A tyrosine on one of the target's helices, with a lysine about a turn away, offered a binder both an aromatic face and a nearby charge. The target was a DUF1917 domain-containing protein from Agaricineae, and the binder was an 82-residue helical minibinder. Structures and binding changes were computed, not measured, and reflect how a prediction model judged each variant's interface.

Target sequence: MASQDVAMDIDGSTPKEVTKPRPNGPPSNLFPAKKVSWVAPPSSPENLGSSWNSENSTQSKIVQFLARWPPSRTPDDYGPWISVSRGGMKNISPNLAGLASDFQSLLSGDNVKPETLDQIAKTNNVLVGKWMVFEESNKIDMLWGKIVYFLCTERKKGFAKVSTYKEDEKHVICIYVDDYTDNEEVTTLRKALKGLGVKWKIGFKPDAYTHLNIYKDNPWKIRPSRYLE

Starting binder: MSVSDELFNALYSAASAFLPEEQRVKFLMAFMGLLERSVGQGSFSKANVEAFLADLKRDLPEFLARFERENPELMERFRASN

The two are predicted to dock like this:
């Protein structure tokens, strides 16, 4: 019975976007009046009010953002994600076609391993990755608030997103690094998350793994999380 | 989890469930103050949570009074804690 490995049920993957009816969750009276209607949020969460440029942020603007978009009270019919960008992430164009081509070469040589995946990710500048933190709706707003405060006031750099509310599902917070092969960057962020209360083991997923369809039960027997700390 | 962390988690959950947006702003301002006072700590100290409760008493007195009425055992455990 291998049933209890619940911590990686999503196998390090971000939930896929699915349009659903308004959830049977927290009452909507905690959101602005429906006449605002959140301007019918787009299907992409990074486009509008659920996204926020924090480069000129103050505590007042952080508070207004958090009060406006609490993850536990934001239904997924307004989009799958609430996000914060503090800025300062590297702007390196990824070579996704090269990544796919190099992966085929690894397959032909029977040489798909975490280390060789790192090499092709590096060669092709597909270096972004994320720590993934899962939490219940009744605790997610506090954790998200701590992470947003941290990104905007202490780290002063980065991008994070949190899933919107879905009935009977945990939320996930994704907190990004520029270069997942940079052990110092990845480890420093993990330590900071422990200081914010994320003391349980969590997974880290490179964007390269997502692009190569490396999920649970993939045919190459690669763990879908590159790090589990 | 300390009793101080437990109390704060319960307050945050109640604020998320019951406060309209303008009152959540007041709660979150107090929360930002708690975070600032707690920089470098792995949990919230009793003294810092007491300061947070004082902010709530000033800015959200009806919310705090309701919370205290509904959670008397937790409040007693907090007051008795180290």
């Amino acid at each position: 019975m291998a049933s209890q490995d619940v911590a990686m049920d999503i196998d390090g993957s971000t939930p896929k976007e699915v349009t659903k009816p308004r959830p049977n969750g927290p009452p909507s009276n905690l959101f602005p009046a429906k006449k605002v209607s959140w301007v019918a949020p787009p299907s992409s969460p990074e486009n509008l009010g659920s996204s926020w440029n924090s480069e000129n942020s103050t505590q007042s603007k952080i508070v207004q953002f958090l009060a406006r978009w609490p993850p536990s009270r934001t239904p997924d019919d307004y989009g799958p994600w609430i996000s914060v960008s503090r800025g300062g992430m590297k702007n390196i164009s990824p070579n996704l076609a090269g990544l796919a081509s190099d992966f085929q070469s690894l397959l032909s040589g029977d040489n798909v391993k975490p280390e060789t995946l790192d090499q092709i990710a590096k060669t092709n500048n597909v270096l972004v990755g994320k720590w993934m933190v899962f939490e219940e709706s009744n605790k997610i707003d506090m954790l998200w608030g701590k992470i947003v405060y941290f990104l905007c006031t202490e780290r002063k750099k980065g991008f994070a997103k949190v899933s919107t509310y879905k009935e009977d599902e945990k939320h996930v917070i994704c907190i990004y690094v520029d270069d997942y092969t940079d052990n110092e960057e990845v480890t420093t962020l993990r330590k900071a998350l422990k200081g914010l209360g994320v003391k349980w083991k969590i997974g880290f997923k490179p964007d390269a793994y997502t692009h190569l369809n490396i999920y649970k039960d993939n045919p190459w027997k690669i763990r879908p999380s590159r790090y589990l700390e | 989890m300390s009793v101080s962390d437990e109390l704060f988690n319960a307050l945050y959950s109640a604020a998320s469930a019951f406060l309209p947006e303008e009152q959540r702003v007041k709660f979150l301002m107090a929360f930002m103050g708690l975070l600032e006072r707690s920089v470098g700590q792995g949990s919230f100290s009793k003294a810092n949570v007491e300061a947070f409760l004082a902010d709530l008493k000033r800015d959200l007195p009806e919310f705090l009074a309701r919370f205290e009425r509904e959670n008397p055992e937790l409040m007693e455990r907090f007051r008795a804690s180290n």

That tyrosine and lysine were the target's Tyr149 and Lys146. The binder's second helix lay across them and across a nonpolar patch formed by target Ile62, Val63, Leu66 and Ala67. Its first helix met target Asp141 and Met142.

The first mutant changed Arg24 to Trp, Phe31 to Lys and Met32 to Thr, all in the binder's second helix. Predicted binding was much weaker than for the starting design. These residues had respectively hydrogen-bonded to the backbone of target Ala67, covered target Gly145, and touched target Ile62, Val63 and Tyr149. The mutant could not be placed reliably, so lost nonpolar packing is only a possible cause.

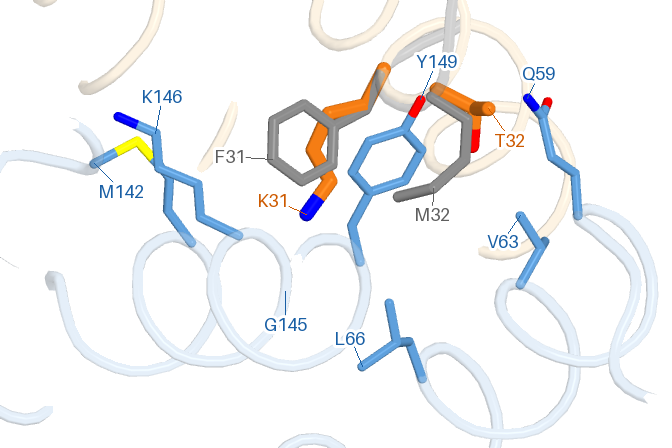
Met32 to Thr and Phe31 to Lys are overlaid on the earlier pose, old side chains gray and new ones orange, with target residues including Val63, Gly145 and Tyr149 in blue. The close-ups each come from a single predicted structure, whose polar contacts are dashed; the discussion ignores those that don't recur across predictions.

Changing Tyr12 to Arg, Arg24 to Lys and Phe44 to Tyr also weakened predicted binding greatly. Binder Tyr12, in the first helix, had rested on target Asp141 and Met142, and binder Phe44, in a loop, on target Lys146. Two of the edits looked conservative, but without a dependable pose none could be cleared or blamed.

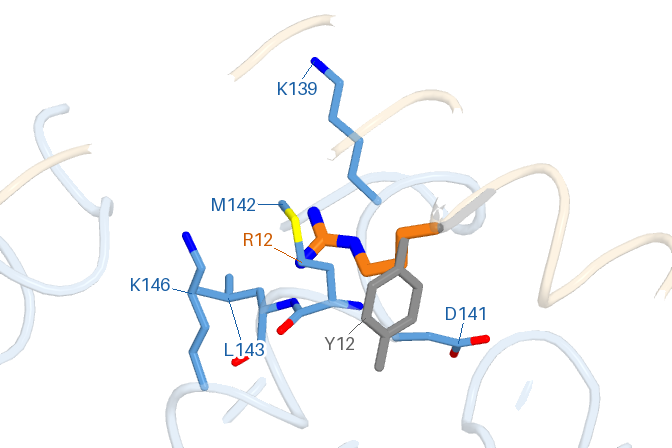
Tyr12 to Arg is superimposed on the earlier pose near target Asp141 and Met142.

With Leu28 to Tyr and Met29 to Tyr, predicted binding fell steeply. In the middle of the second helix, Tyr28 kept leucine's contacts with target Val63, Leu66 and Ala67, while Tyr29 stayed on Val63 and added a hydrogen bond to target Ser60. Binder Glu21 lost touch with target Ala67, but the contacts hardly explained so large a drop.

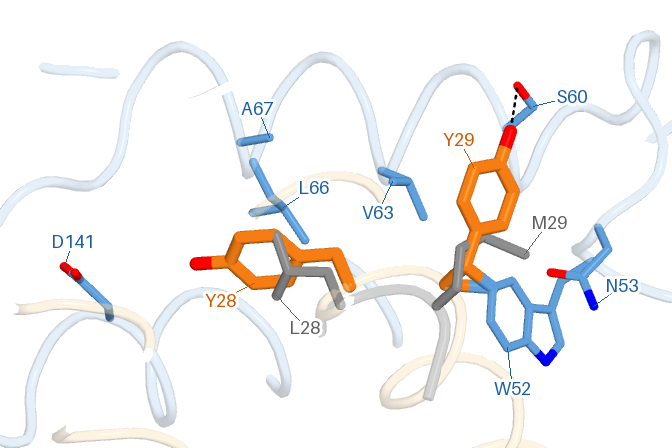
Leu28 to Tyr and Met29 to Tyr appear with target Ser60, Val63, Leu66 and Ala67.

The next mutant combined Met32 to Trp with Glu36 to Trp and was predicted to bind far more weakly. Trp32 kept methionine's partners and added target Trp52, Gln59 and Thr153. Binder position 36, which had only grazed target Tyr149, now made a backbone hydrogen bond to it and leaned on target Trp52. The binder shifted, suggesting that two bulky rings a turn apart did not fit the original arrangement.

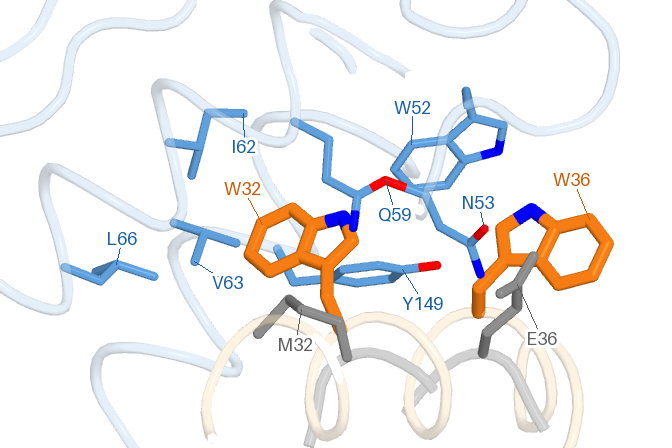
Met32 to Trp and Glu36 to Trp are shown with target Trp52, Gln59, Val63 and Tyr149.

Phe31 to Pro, Glu36 to Trp and Phe44 to Asn together gave much weaker predicted binding. Pro31 held no lasting contact, Asn44 left target Lys146 and merely brushed Met142, and Trp36 lay against target Leu66, Gly145, Lys146 and Tyr149 in a displaced pose. Proline lacks the backbone hydrogen that a helix uses for bonding, so it may have distorted the second helix.

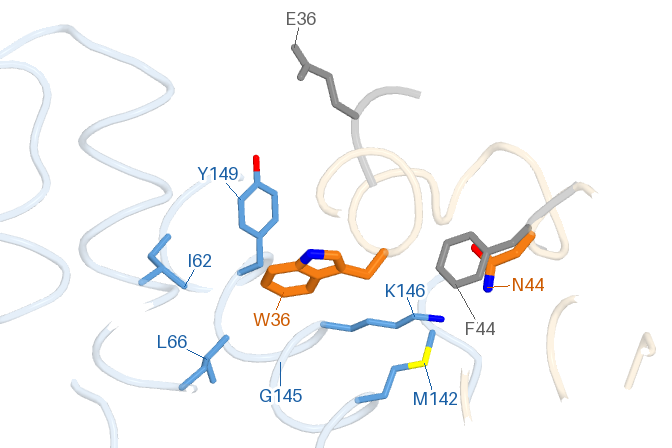
Glu36 to Trp and Phe44 to Asn are drawn near target Met142, Lys146 and Tyr149, with the old binder laid onto the new pose.

A mutant carrying Tyr12 to Phe, Val25 to Tyr and Leu28 to Ser showed a large loss of predicted binding. Binder Val25 and Leu28 had both touched target Val63, and a small, polar serine would plausibly cover that patch poorly. No trustworthy pose emerged to check this, and the start remained the best design so far.

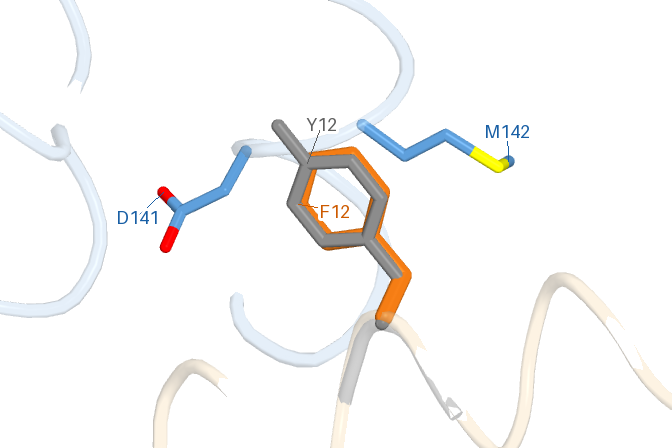
Tyr12 to Phe is overlaid on the earlier pose beside target Asp141 and Met142.

Next came Glu21 to Tyr, Met32 to Trp and Gln41 to Tyr, and predicted binding was stronger. Tyr21 kept glutamate's contacts with target Ala67 and Arg68 and added Gln64. Trp32 reached beyond methionine's partners to target Gln59 and Thr153. In the binder's loop, Gln41 had scarcely reached target Gly195, whereas Tyr41 lay against target Lys146, Tyr149, Glu154 and Leu196, hydrogen-bonding to Glu154 and, through its backbone, to Lys146. The rings probably filled unused surface, though their shares of the gain could not be separated. All three edits were carried forward.

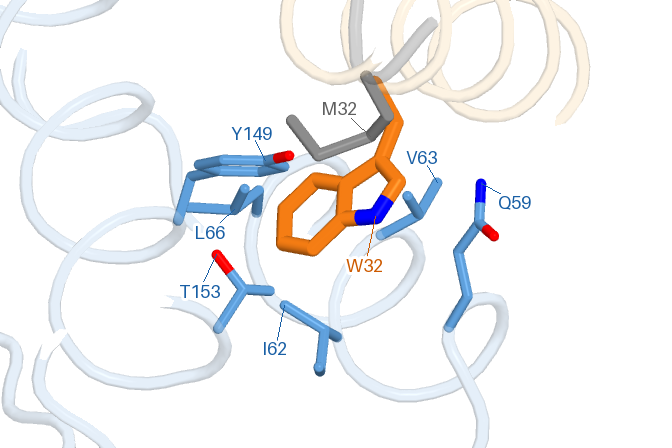
Met32 to Trp is shown among target Gln59, Ile62, Val63, Tyr149 and Thr153.

Against this new best design so far, Tyr21 to Glu with Trp32 to Leu made predicted binding much weaker. Glu21 only skimmed target Arg68, and Leu32 retained target Gln59, Val63 and Tyr149 but lost Ile62 and Thr153. The pose moved, perhaps because leucine was too short to span the two target helices as tryptophan had.

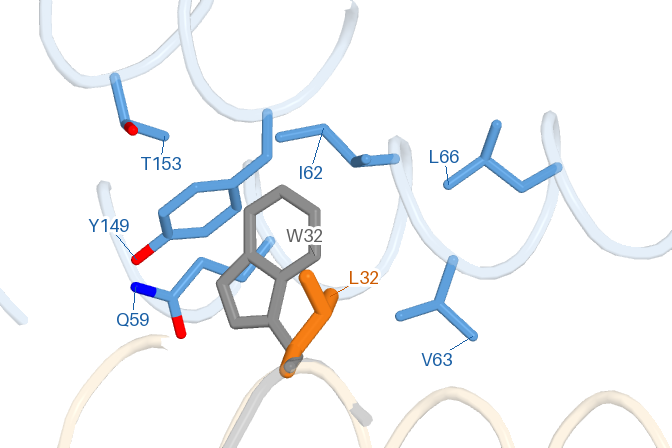
Trp32 to Leu appears with target Gln59, Ile62, Val63, Tyr149 and Thr153.

Editing Tyr21 to Glu, Arg24 to Ile and Lys57 to Arg sharply reduced predicted binding. Binder Lys57, in the third helix, had made no regular contact, but Arg24 had touched target Pro70 and hydrogen-bonded to the backbone of Ala67. An isoleucine side chain cannot make that bond, although the mutant's placement was too uncertain to confirm this explanation.

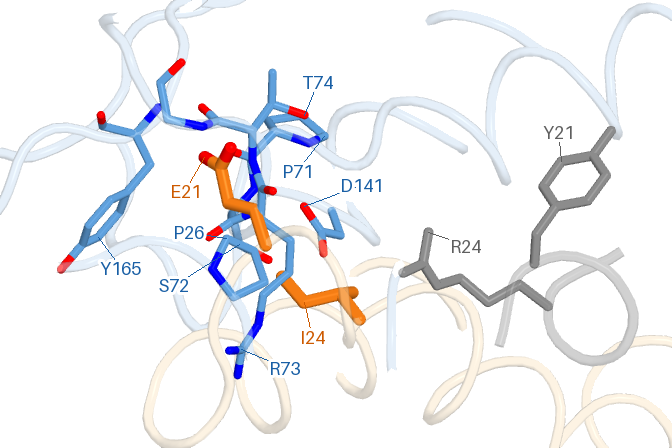
Tyr21 to Glu and Arg24 to Ile are superimposed on the earlier pose, with target Pro71, Ser72, Arg73 and Asp141 among the residues drawn.

Ser16 to Asn and Gly42 to Lys left predicted binding about the same. Asn16, in the first helix, preserved serine's hydrogen bond to target Asp141 and touched Pro70, while binder Arg24 lost some packing. Lys42 kept the loop's bond to target Gly195, which joined backbone to backbone and so presumably needed no particular side chain. Neither edit was kept.

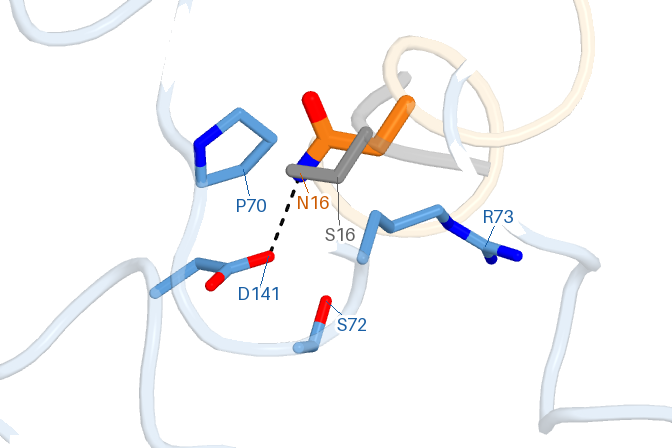
Ser16 to Asn is drawn with target Pro70, Ser72, Arg73 and Asp141.

The mutant with Tyr21 to Val and Arg24 to Val was predicted to bind more weakly. Val21 exchanged target Gln64, Ala67 and Arg68 for target Leu30. Val24 still touched target Ala67 but lost the hydrogen bond and the reach to Pro70. Short, branched side chains may have served this partly polar edge poorly.

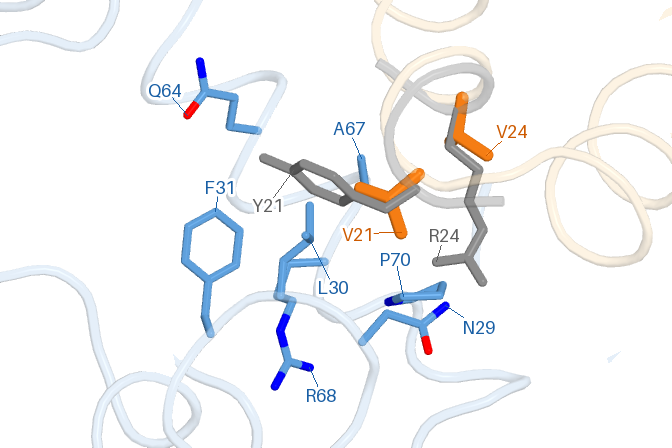
Tyr21 to Val and Arg24 to Val appear with target Leu30, Gln64, Ala67, Arg68 and Pro70.

After Tyr12 to Thr and Phe31 to Tyr, predicted binding declined. Thr12 still met target Asp141 and Met142, though with a smaller side chain. Tyr31 left target Gly145 for Met142 and hydrogen-bonded to its backbone. Glycine leaves a flat spot on a helix where a ring can lie, and the new bond may not have repaid the loss of that fit or of the ring at binder position 12.

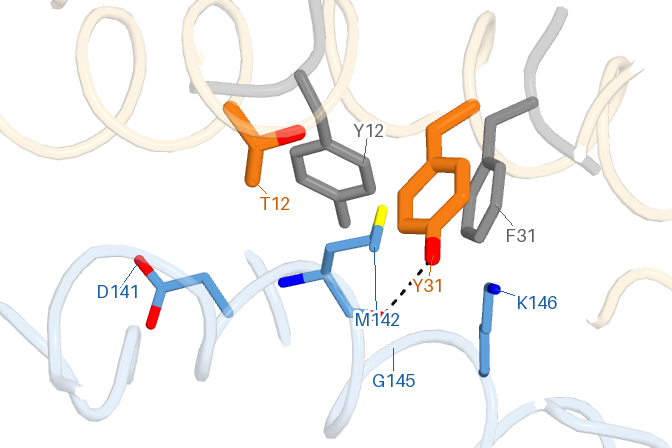
Phe31 to Tyr and Tyr12 to Thr are shown with target Asp141, Met142, Gly145 and Lys146.

Pairing Ser13 to His with Tyr21 to Glu strengthened predicted binding. In the first helix, His13 settled against target Asn138, which serine had hardly reached. Glu21 gave up target Gln64 but kept Ala67 and formed a salt bridge with Arg68. Either the added packing or the charge pairing could have helped, and the earlier losses involving Tyr21 to Glu probably owed more to its companion edits. This mutant became the best design so far.

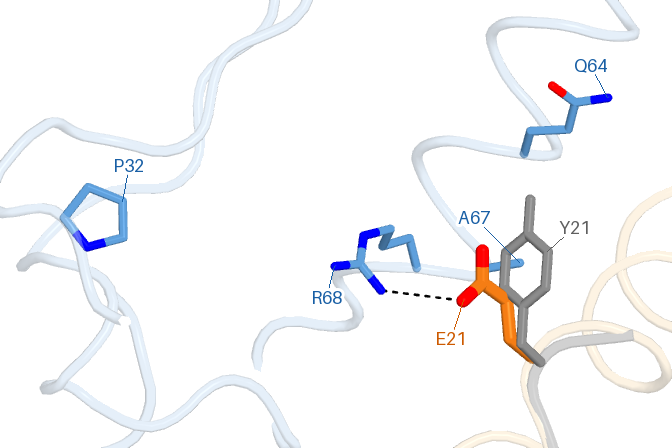
Tyr21 to Glu is drawn beside target Gln64, Ala67 and Arg68.

Met1 to Gln and Leu35 to Arg yielded weaker predicted binding. At the binder's tip, Gln1 lost methionine's contact with target Lys139. Arg35 stayed on target Tyr149 and gained a salt bridge with Glu154, but binder Phe31 slipped off target Gly145 and binder Trp32 off target Gln59. The new charge pair may not have made up for the disturbed packing.

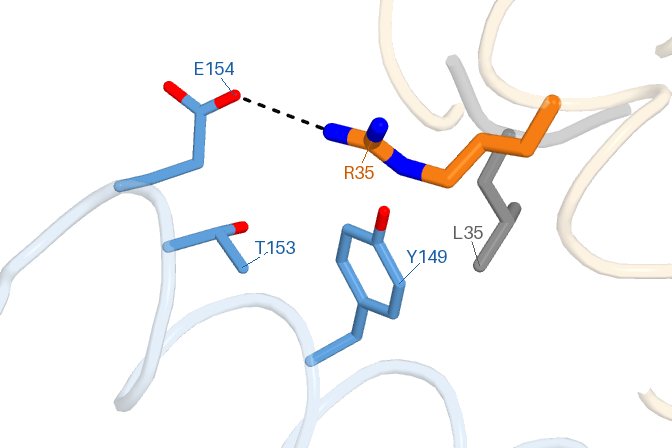
Leu35 to Arg appears with target Tyr149, Thr153 and Glu154.

With Tyr12 to Phe and Trp32 to Phe, predicted binding was essentially unchanged. Phe12 kept target Asp141 and Met142, suggesting that the hydroxyl was dispensable. Phe32 held target Val63 and Tyr149 and traded Gln59, Ile62 and Thr153 for Trp52 and Leu66, so a different ring apparently served as well. These edits were not adopted.

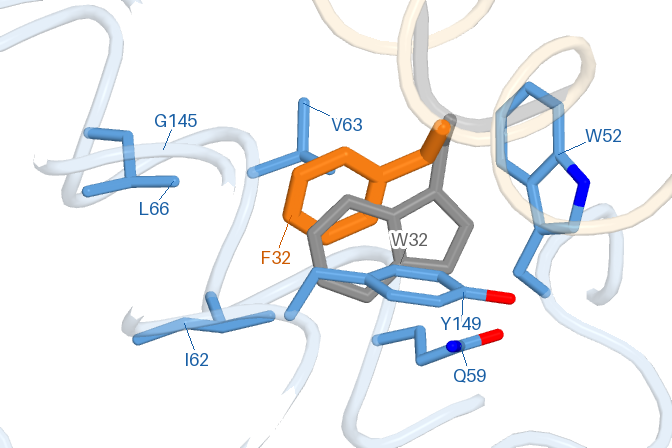
Trp32 to Phe is shown among target Trp52, Val63, Leu66 and Tyr149.

The best design overall differed from the start by Ser13 to His, Met32 to Trp and Gln41 to Tyr, with position 21 back at glutamate. Its predicted binding was far stronger than the start's, and its interface was modelled with confidence.

Final binder: MSVSDELFNALYHAASAFLPEEQRVKFLMAFWGLLERSVGYGSFSKANVEAFLADLKRDLPEFLARFERENPELMERFRASN

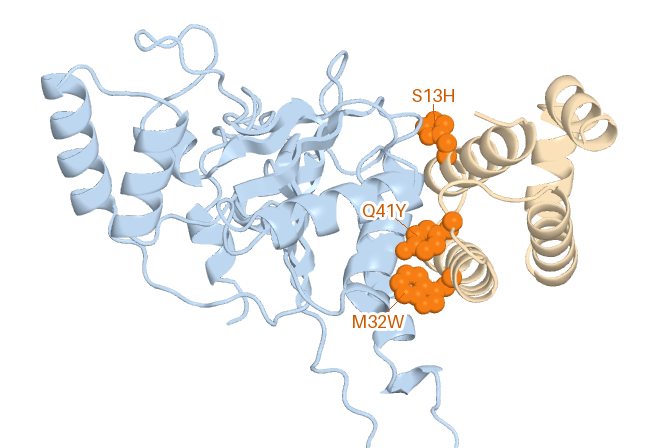
The whole final complex shows the target in pale blue, the binder in pale orange and the side chains that differ from the start as orange spheres.

For this target, the predictions favored a nonpolar face on the binder's second helix: Leu28 on target Val63, Leu66 and Ala67, Phe31 over target Gly145, Leu35 on target Tyr149, and Trp or Phe at position 32 between target Val63 and Tyr149. Around that core they favored a ring at binder position 12 and a hydrogen-bonding side chain at 16, both by target Asp141, along with Arg24 reaching the backbone of target Ala67. Binder Tyr41 by target Glu154, binder His13 by target Asn138 and binder Glu21 by target Arg68 each accompanied a gain, though none was tested alone. The predictions disfavored every mutant that replaced binder Arg24, Leu28 or Phe31, or that placed Leu or Thr at 32, Arg at 35 or Trp at 36, always alongside other edits. Added bulk or new polar bonds tended not to pay when they displaced the existing packing.